# Mutating an antibody Fv against ribosomal protein S5

The target is ribosomal protein S5 from *Vandammella animalimorsus*.

Target sequence: MGVTTIVQCKGRSYVTNSVGGQRARSTISACMAAARLGKKLLHKDFAGVQRIFDLDLPEHATRWEILSKGGAT

Starting Fv, with H: and L: marking heavy- and light-chain residues, target residues unprefixed, and each chain numbered sequentially: VH: EVQLVESGGGLVKPGGSLKLSCAASGFTFSSYPMSWVRQTPEKRLEWVATIYPKGDNTYYPDSVKGRFTISRDNAKNSLYLQMSSLRSEDTAMYYCARLGLYGGKYLLMDYWGQGTSVTVSS VL: EIVLTQSPALMAASPGEKVTITCSVSLSVSLRNLFWYQQKSETSPKPWIYGVSNLASGVPVRFSGSGSGTSYSLTISSMEAEDAATYYCQQNIEDPTTFGGGTKLEIK

All structures and binding effects here are model predictions, not experimental findings.

## L:Leu31Ala

Our model suggested that L:Leu31Ala enhanced recognition of the target. The leucine in CDR-L1 had rested against Leu67 and formed a backbone hydrogen bond with Val49. Alanine only grazed Val49, but neighboring L:Ser30 gained a backbone-to-backbone hydrogen bond to it. The loop may have settled more comfortably along this target strand, and the mutation was kept.

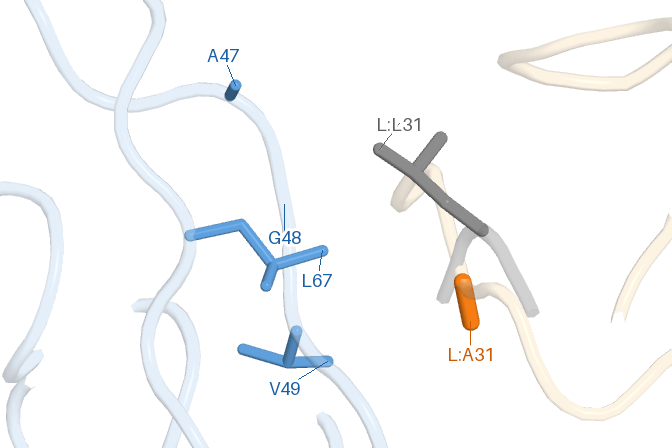
L:Leu31Ala near Ala47, Gly48, Val49 and Leu67, with the old side chain in gray, the new one in orange and target residues in blue. Each close-up shows one of several predicted models, with close polar atoms joined by dashes; the text goes by what most predictions agree on, which may be fewer bonds.

## H:Pro53Trp

The H:Pro53Trp variant's predicted affinity decreased relative to the best design so far. Proline and tryptophan both packed against Leu55 from CDR-H2, so the much larger ring found no new partner. The contacts did not explain the loss, though proline's rigidity may have helped shape the loop.

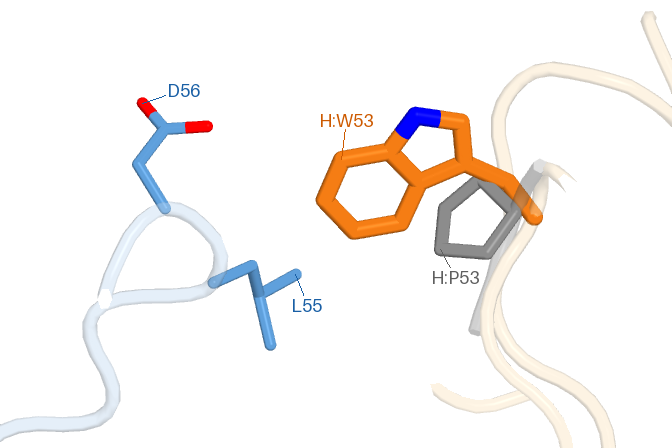
H:Pro53Trp beside target Leu55 and Asp56.

## L:Asn92Phe

Applied to the best design so far, L:Asn92Phe was predicted to be roughly binding-neutral. This CDR-L3 position lay against Phe53 both before and after. Pairing two aromatic rings can be rewarding, but here it seemed to offer nothing beyond the small amide, and asparagine stayed.

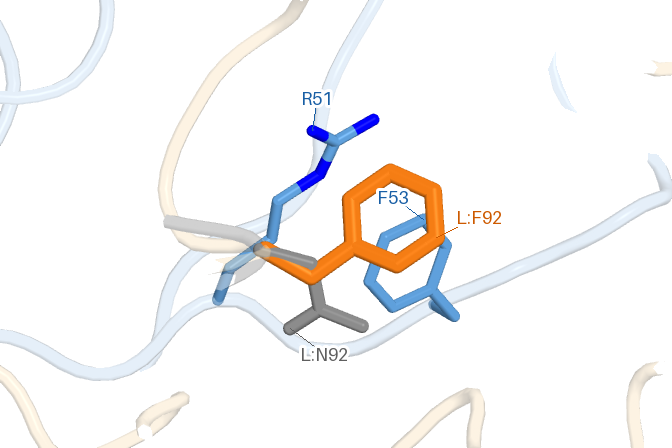
L:Asn92Phe with target Arg51 and Phe53.

## H:Asn57Arg

Per the model, H:Asn57Arg probably boosted affinity for the target. The asparagine in CDR-H2 had hardly reached the target's Leu57. Arginine hydrogen-bonded to that residue's backbone and packed along Pro58 and Glu59. Its length likely let it bridge the gap to this loop, where a positive charge would also suit the acidic surroundings. The mutation joined L:Leu31Ala in the best design so far.

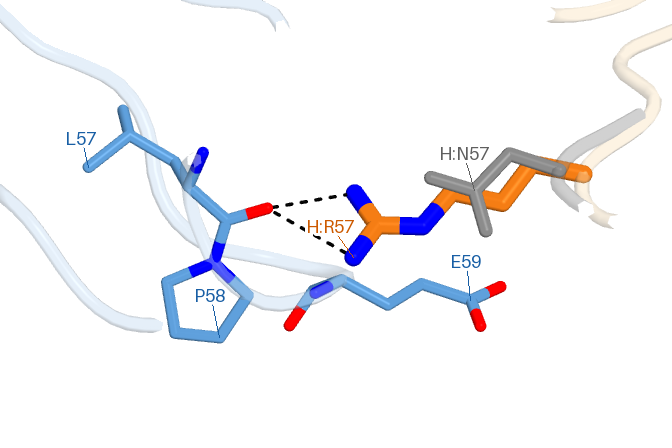
H:Asn57Arg alongside target Leu57, Pro58 and Glu59.

## H:Gly104Met

The model indicated that H:Gly104Met hindered recognition of the target. Like the glycine before it, methionine merely brushed Ile52 and Phe53, and elsewhere L:Val29 lost its packing against Met32. Glycine can adopt backbone angles that other residues find costly, so CDR-H3 may have given up a useful shape for no added contact.

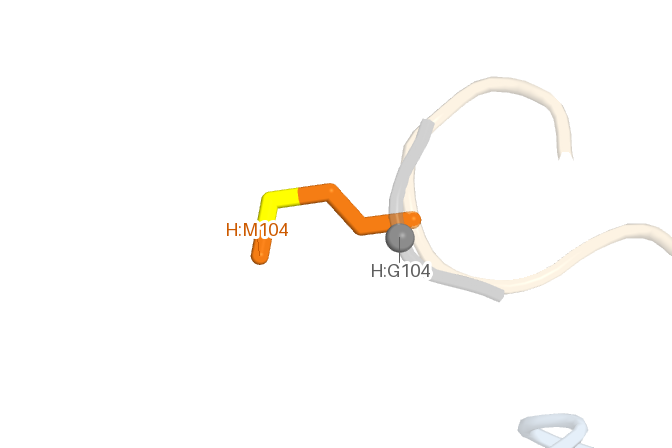
H:Gly104Met, with no target residue near enough to be drawn.

## H:Tyr59Arg

The H:Tyr59Arg variant's computed affinity was about the same as that of the best design so far. The CDR-H2 tyrosine had only skimmed Glu59, and arginine made no lasting target contact despite its complementary charge.

Meanwhile, CDR-L3 contacts shifted. L:Ile93 gained a backbone hydrogen bond to Arg51, L:Glu94 lost its hydrogen bond to Ser29 and its packing on Cys31, and L:Asp95 lost its salt bridge with Arg51. With no net benefit, the mutation was set aside.

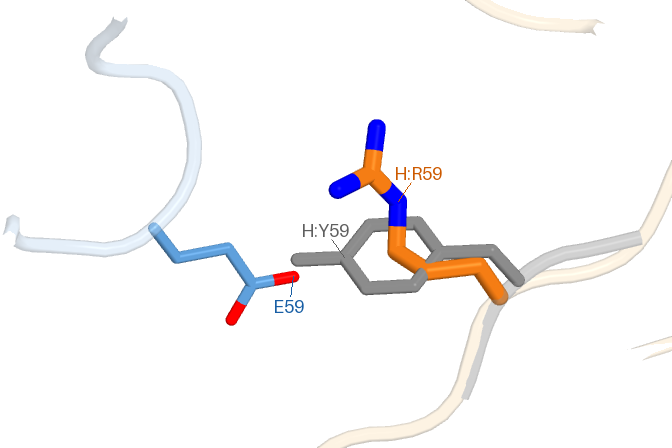
H:Tyr59Arg and target Glu59.

## L:Asn33Glu

Introduced into the best design so far, L:Asn33Glu strongly disfavored binding in the model. The CDR-L1 asparagine had packed against Arg51 and hydrogen-bonded to its backbone. Glutamate still lay against Arg51, added packing with Phe53 and hydrogen-bonded to Gln50, but the bond to the backbone was gone.

An acid beside an arginine looks attractive, yet no salt bridge appeared. A plausible reading is that the short, neutral amide fitted the strand's backbone, whereas glutamate brought a poorly compensated charge into the interface.

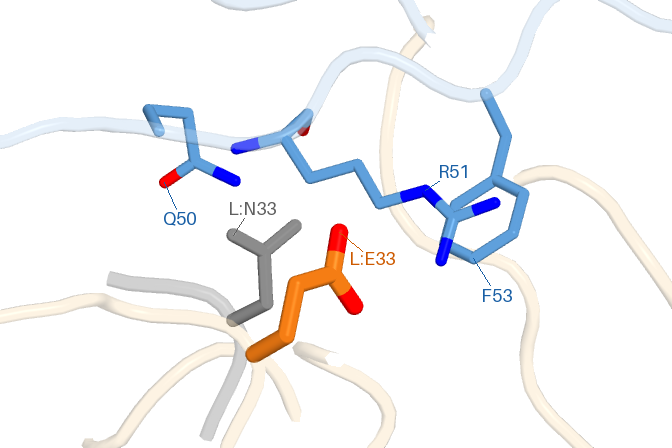
L:Asn33Glu among target Gln50, Arg51 and Phe53.

## L:Ser28Met

According to the model, L:Ser28Met probably did little to alter affinity. The serine in CDR-L1 had made only glancing contact with Met32, in a target helix, and methionine held no stable contact at all. This position appeared too peripheral for extra hydrophobic surface to help, so serine remained.

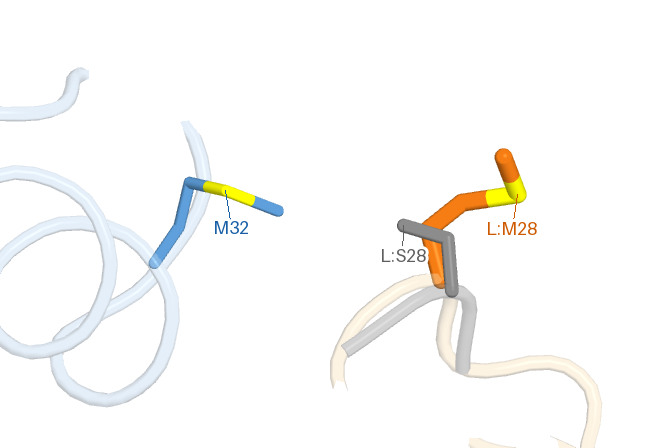
L:Ser28Met near target Met32.

## H:Leu101Lys

Our model suggested that H:Leu101Lys left recognition of the target essentially unchanged. In CDR-H3, the leucine had lightly touched Phe53, while lysine hydrogen-bonded to that residue's backbone. The cost of stripping water from a charged group and fixing a flexible side chain may have canceled the new bond's value. The mutation was not carried forward.

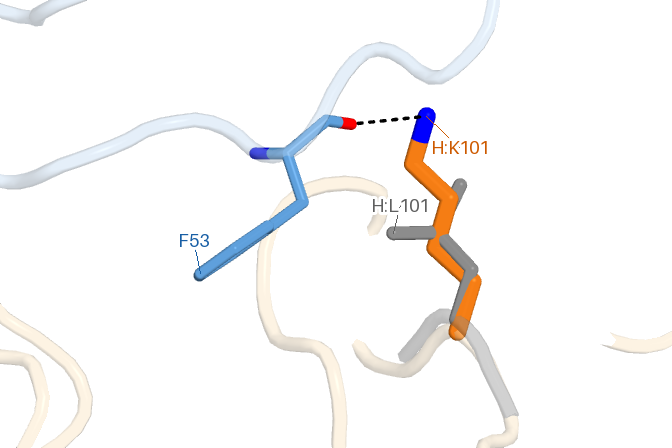
H:Leu101Lys beside target Phe53.

## L:Ile93Gln

The L:Ile93Gln variant's predicted affinity fell sharply from that of the best design so far. Isoleucine had packed against Cys31 and Trp64 from CDR-L3. Glutamine kept both contacts and added a backbone hydrogen bond to Arg51, but H:Arg57 lost its packing with Glu59, and L:Leu27 its packing with Cys31.

Cysteine and tryptophan offer a largely nonpolar surface, which probably suited a branched hydrocarbon much better than an amide. Touching the same residues did not mean matching their chemistry.

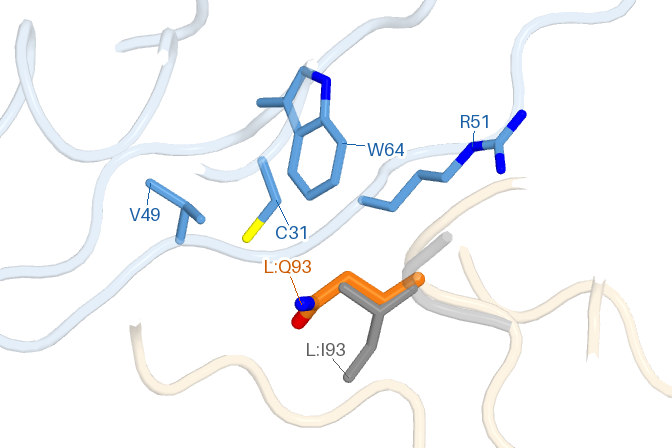
L:Ile93Gln with target Cys31, Val49, Arg51 and Trp64.

## L:Ser30Asn

Added to the best design so far, L:Ser30Asn was about neutral for predicted binding. Asparagine preserved the serine's backbone-to-backbone hydrogen bond with Val49, bonded to the backbone of Ala47 and packed against Gly48. L:Val29 also picked up contact with Cys31. Since these additions brought no clear gain, the shared main-chain bond may have been what mattered at this CDR-L1 position. Serine was retained.

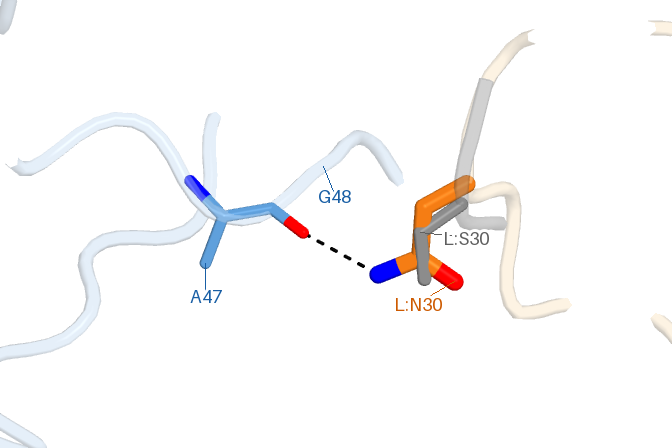
L:Ser30Asn next to target Ala47 and Gly48.

## H:Tyr52Asn

Per the model, H:Tyr52Asn probably lowered affinity by a wide margin. The tyrosine in CDR-H2 had lain against Leu55, and asparagine made no persistent contact with the target. A broad aromatic ring can shield a leucine from water, and the short polar replacement likely left this part of the target's loop uncovered.

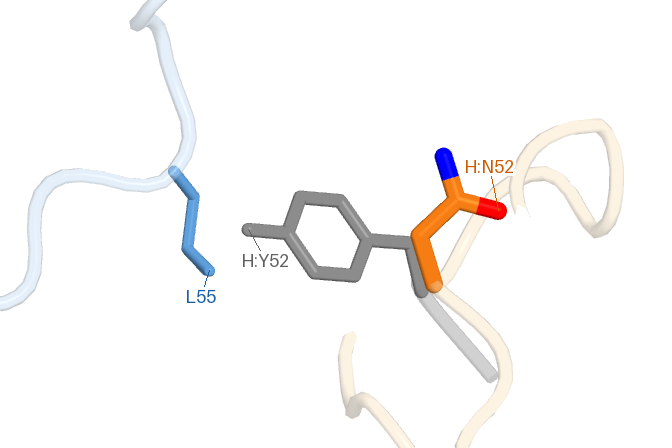
H:Tyr52Asn and target Leu55.

## L:Ala31Phe

The model suggested that L:Ala31Phe improved recognition of the target over the best design so far. Phenylalanine, like alanine, only grazed Val49, and the contact changes occurred elsewhere. L:Val29 exchanged Met32 for Phe46 and Gly48, and L:Ile93 gained packing against Gln50, while H:Lys105 and H:Tyr106 lost theirs.

Both a smaller and a larger residue had now outperformed the original leucine, so size alone could not account for the results. This position may have acted indirectly, through how CDR-L1 sat on the target. Phenylalanine was carried forward with H:Arg57.

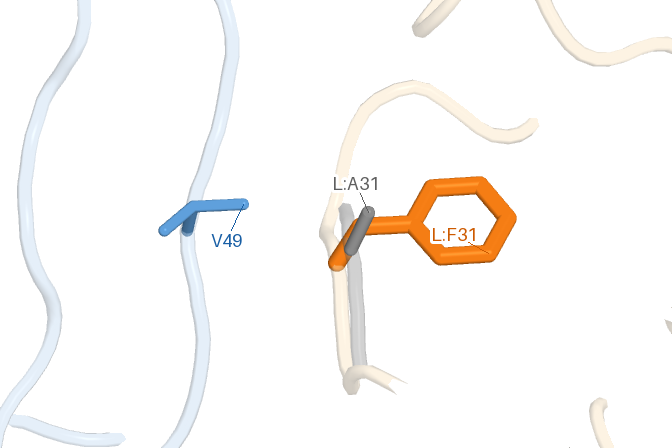
L:Ala31Phe near target Val49.

## H:Tyr59Phe

The H:Tyr59Phe variant's modeled affinity was largely maintained. Removing the hydroxyl ended the tyrosine's faint contact with Glu59 and left no consistent target contact. Together with the earlier arginine variant, this suggested that the side chain contributed little. The best design so far kept its tyrosine.

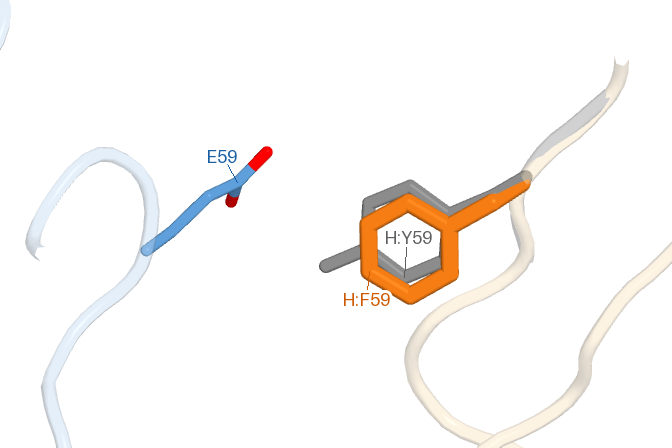
H:Tyr59Phe near target Glu59.

## H:Lys105Tyr

Applied to the best design so far, H:Lys105Tyr was computed to be close to binding-neutral. The CDR-H3 lysine had packed against Ile52, formed a salt bridge with Glu65 and hydrogen-bonded backbone to backbone with Phe53. Tyrosine kept the Ile52 and Phe53 interactions, replaced the salt bridge with a hydrogen bond to Glu65, and packed against Gln50 and Glu65. Its ring and hydroxyl seemed a fair trade for the charge, and lysine stayed.

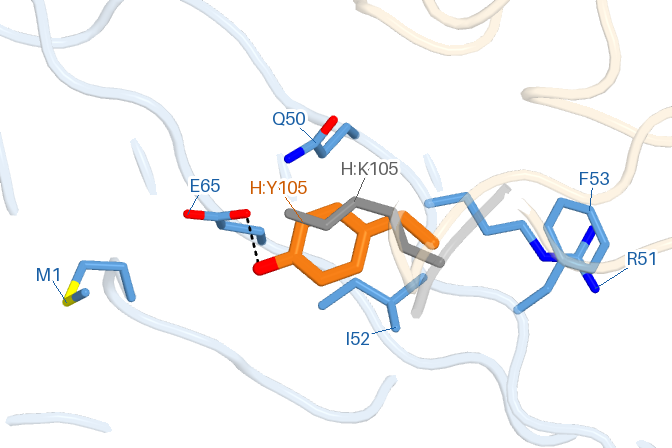
H:Lys105Tyr among target Met1, Gln50, Arg51, Ile52, Phe53 and Glu65.

## H:Pro33Val

In the model, H:Pro33Val probably made little difference to affinity. Proline and valine both packed against Leu55 from CDR-H1. They are compact and nonpolar, which likely let either fill the role, and the mutation was not adopted.

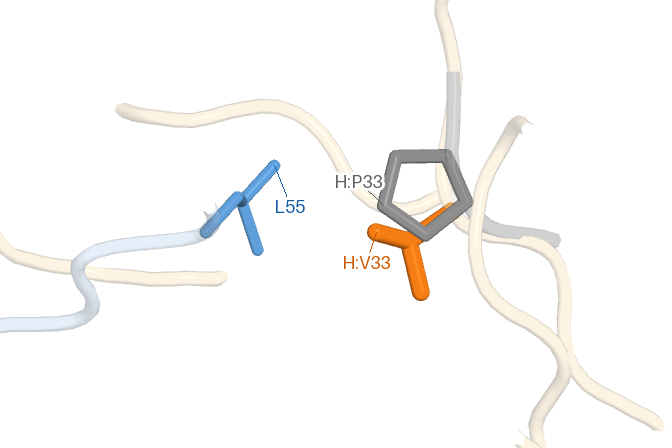
H:Pro33Val beside target Leu55.

## The final design

The best design overall carried H:Asn57Arg and L:Leu31Phe, the latter reached by way of alanine. Its predicted binding was far better than that of the starting Fv, and the model was confident in its interface.

Final sequence: VH: EVQLVESGGGLVKPGGSLKLSCAASGFTFSSYPMSWVRQTPEKRLEWVATIYPKGDRTYYPDSVKGRFTISRDNAKNSLYLQMSSLRSEDTAMYYCARLGLYGGKYLLMDYWGQGTSVTVSS VL: EIVLTQSPALMAASPGEKVTITCSVSLSVSFRNLFWYQQKSETSPKPWIYGVSNLASGVPVRFSGSGSGTSYSLTISSMEAEDAATYYCQQNIEDPTTFGGGTKLEIK

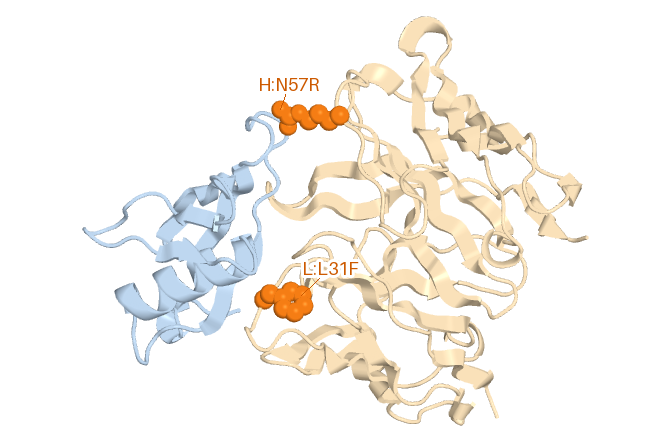
The final complex, with the target in pale blue, the Fv in pale orange and the side chains that differ from the start as orange spheres.

## What this target wants from a binder

The predictions favored nonpolar cover for two patches. Leu55 was met by H:Tyr52 and a compact residue at H:33, either proline or valine. Cys31 and Trp64 were met by L:Ile93, with L:Leu27 also against Cys31. Nearby, L:Val29 packed against Ala35, Phe46 and Gly48, while H:Leu107 and L:Asn92 lay against Phe53.

They also favored hydrogen bonds to the target's backbone from Val49 to Phe53: the main chain of L:Ser30 to Val49, a neutral L:Asn33 to Arg51, and the main chain of H:Lys105 to Phe53. At H:105, lysine and tyrosine both served, each long enough to reach Glu65 with a hydrogen-bond donor. H:Tyr106 and L:Glu94 added bonds to Gln50 and Ser29, though neither was varied.

The predicted gains came from a long, basic side chain at H:57, reaching the loop from Leu57 to Glu59, and from phenylalanine at L:31, whose benefit appeared indirect.

The predictions argued most strongly against polar amides at H:52 and L:93 and an acid at L:33, and also against bulky replacements for H:Pro53 and H:Gly104. The mutations tried at H:59, H:101, L:28, L:30 and L:92 changed little, even when they added a hydrogen bond.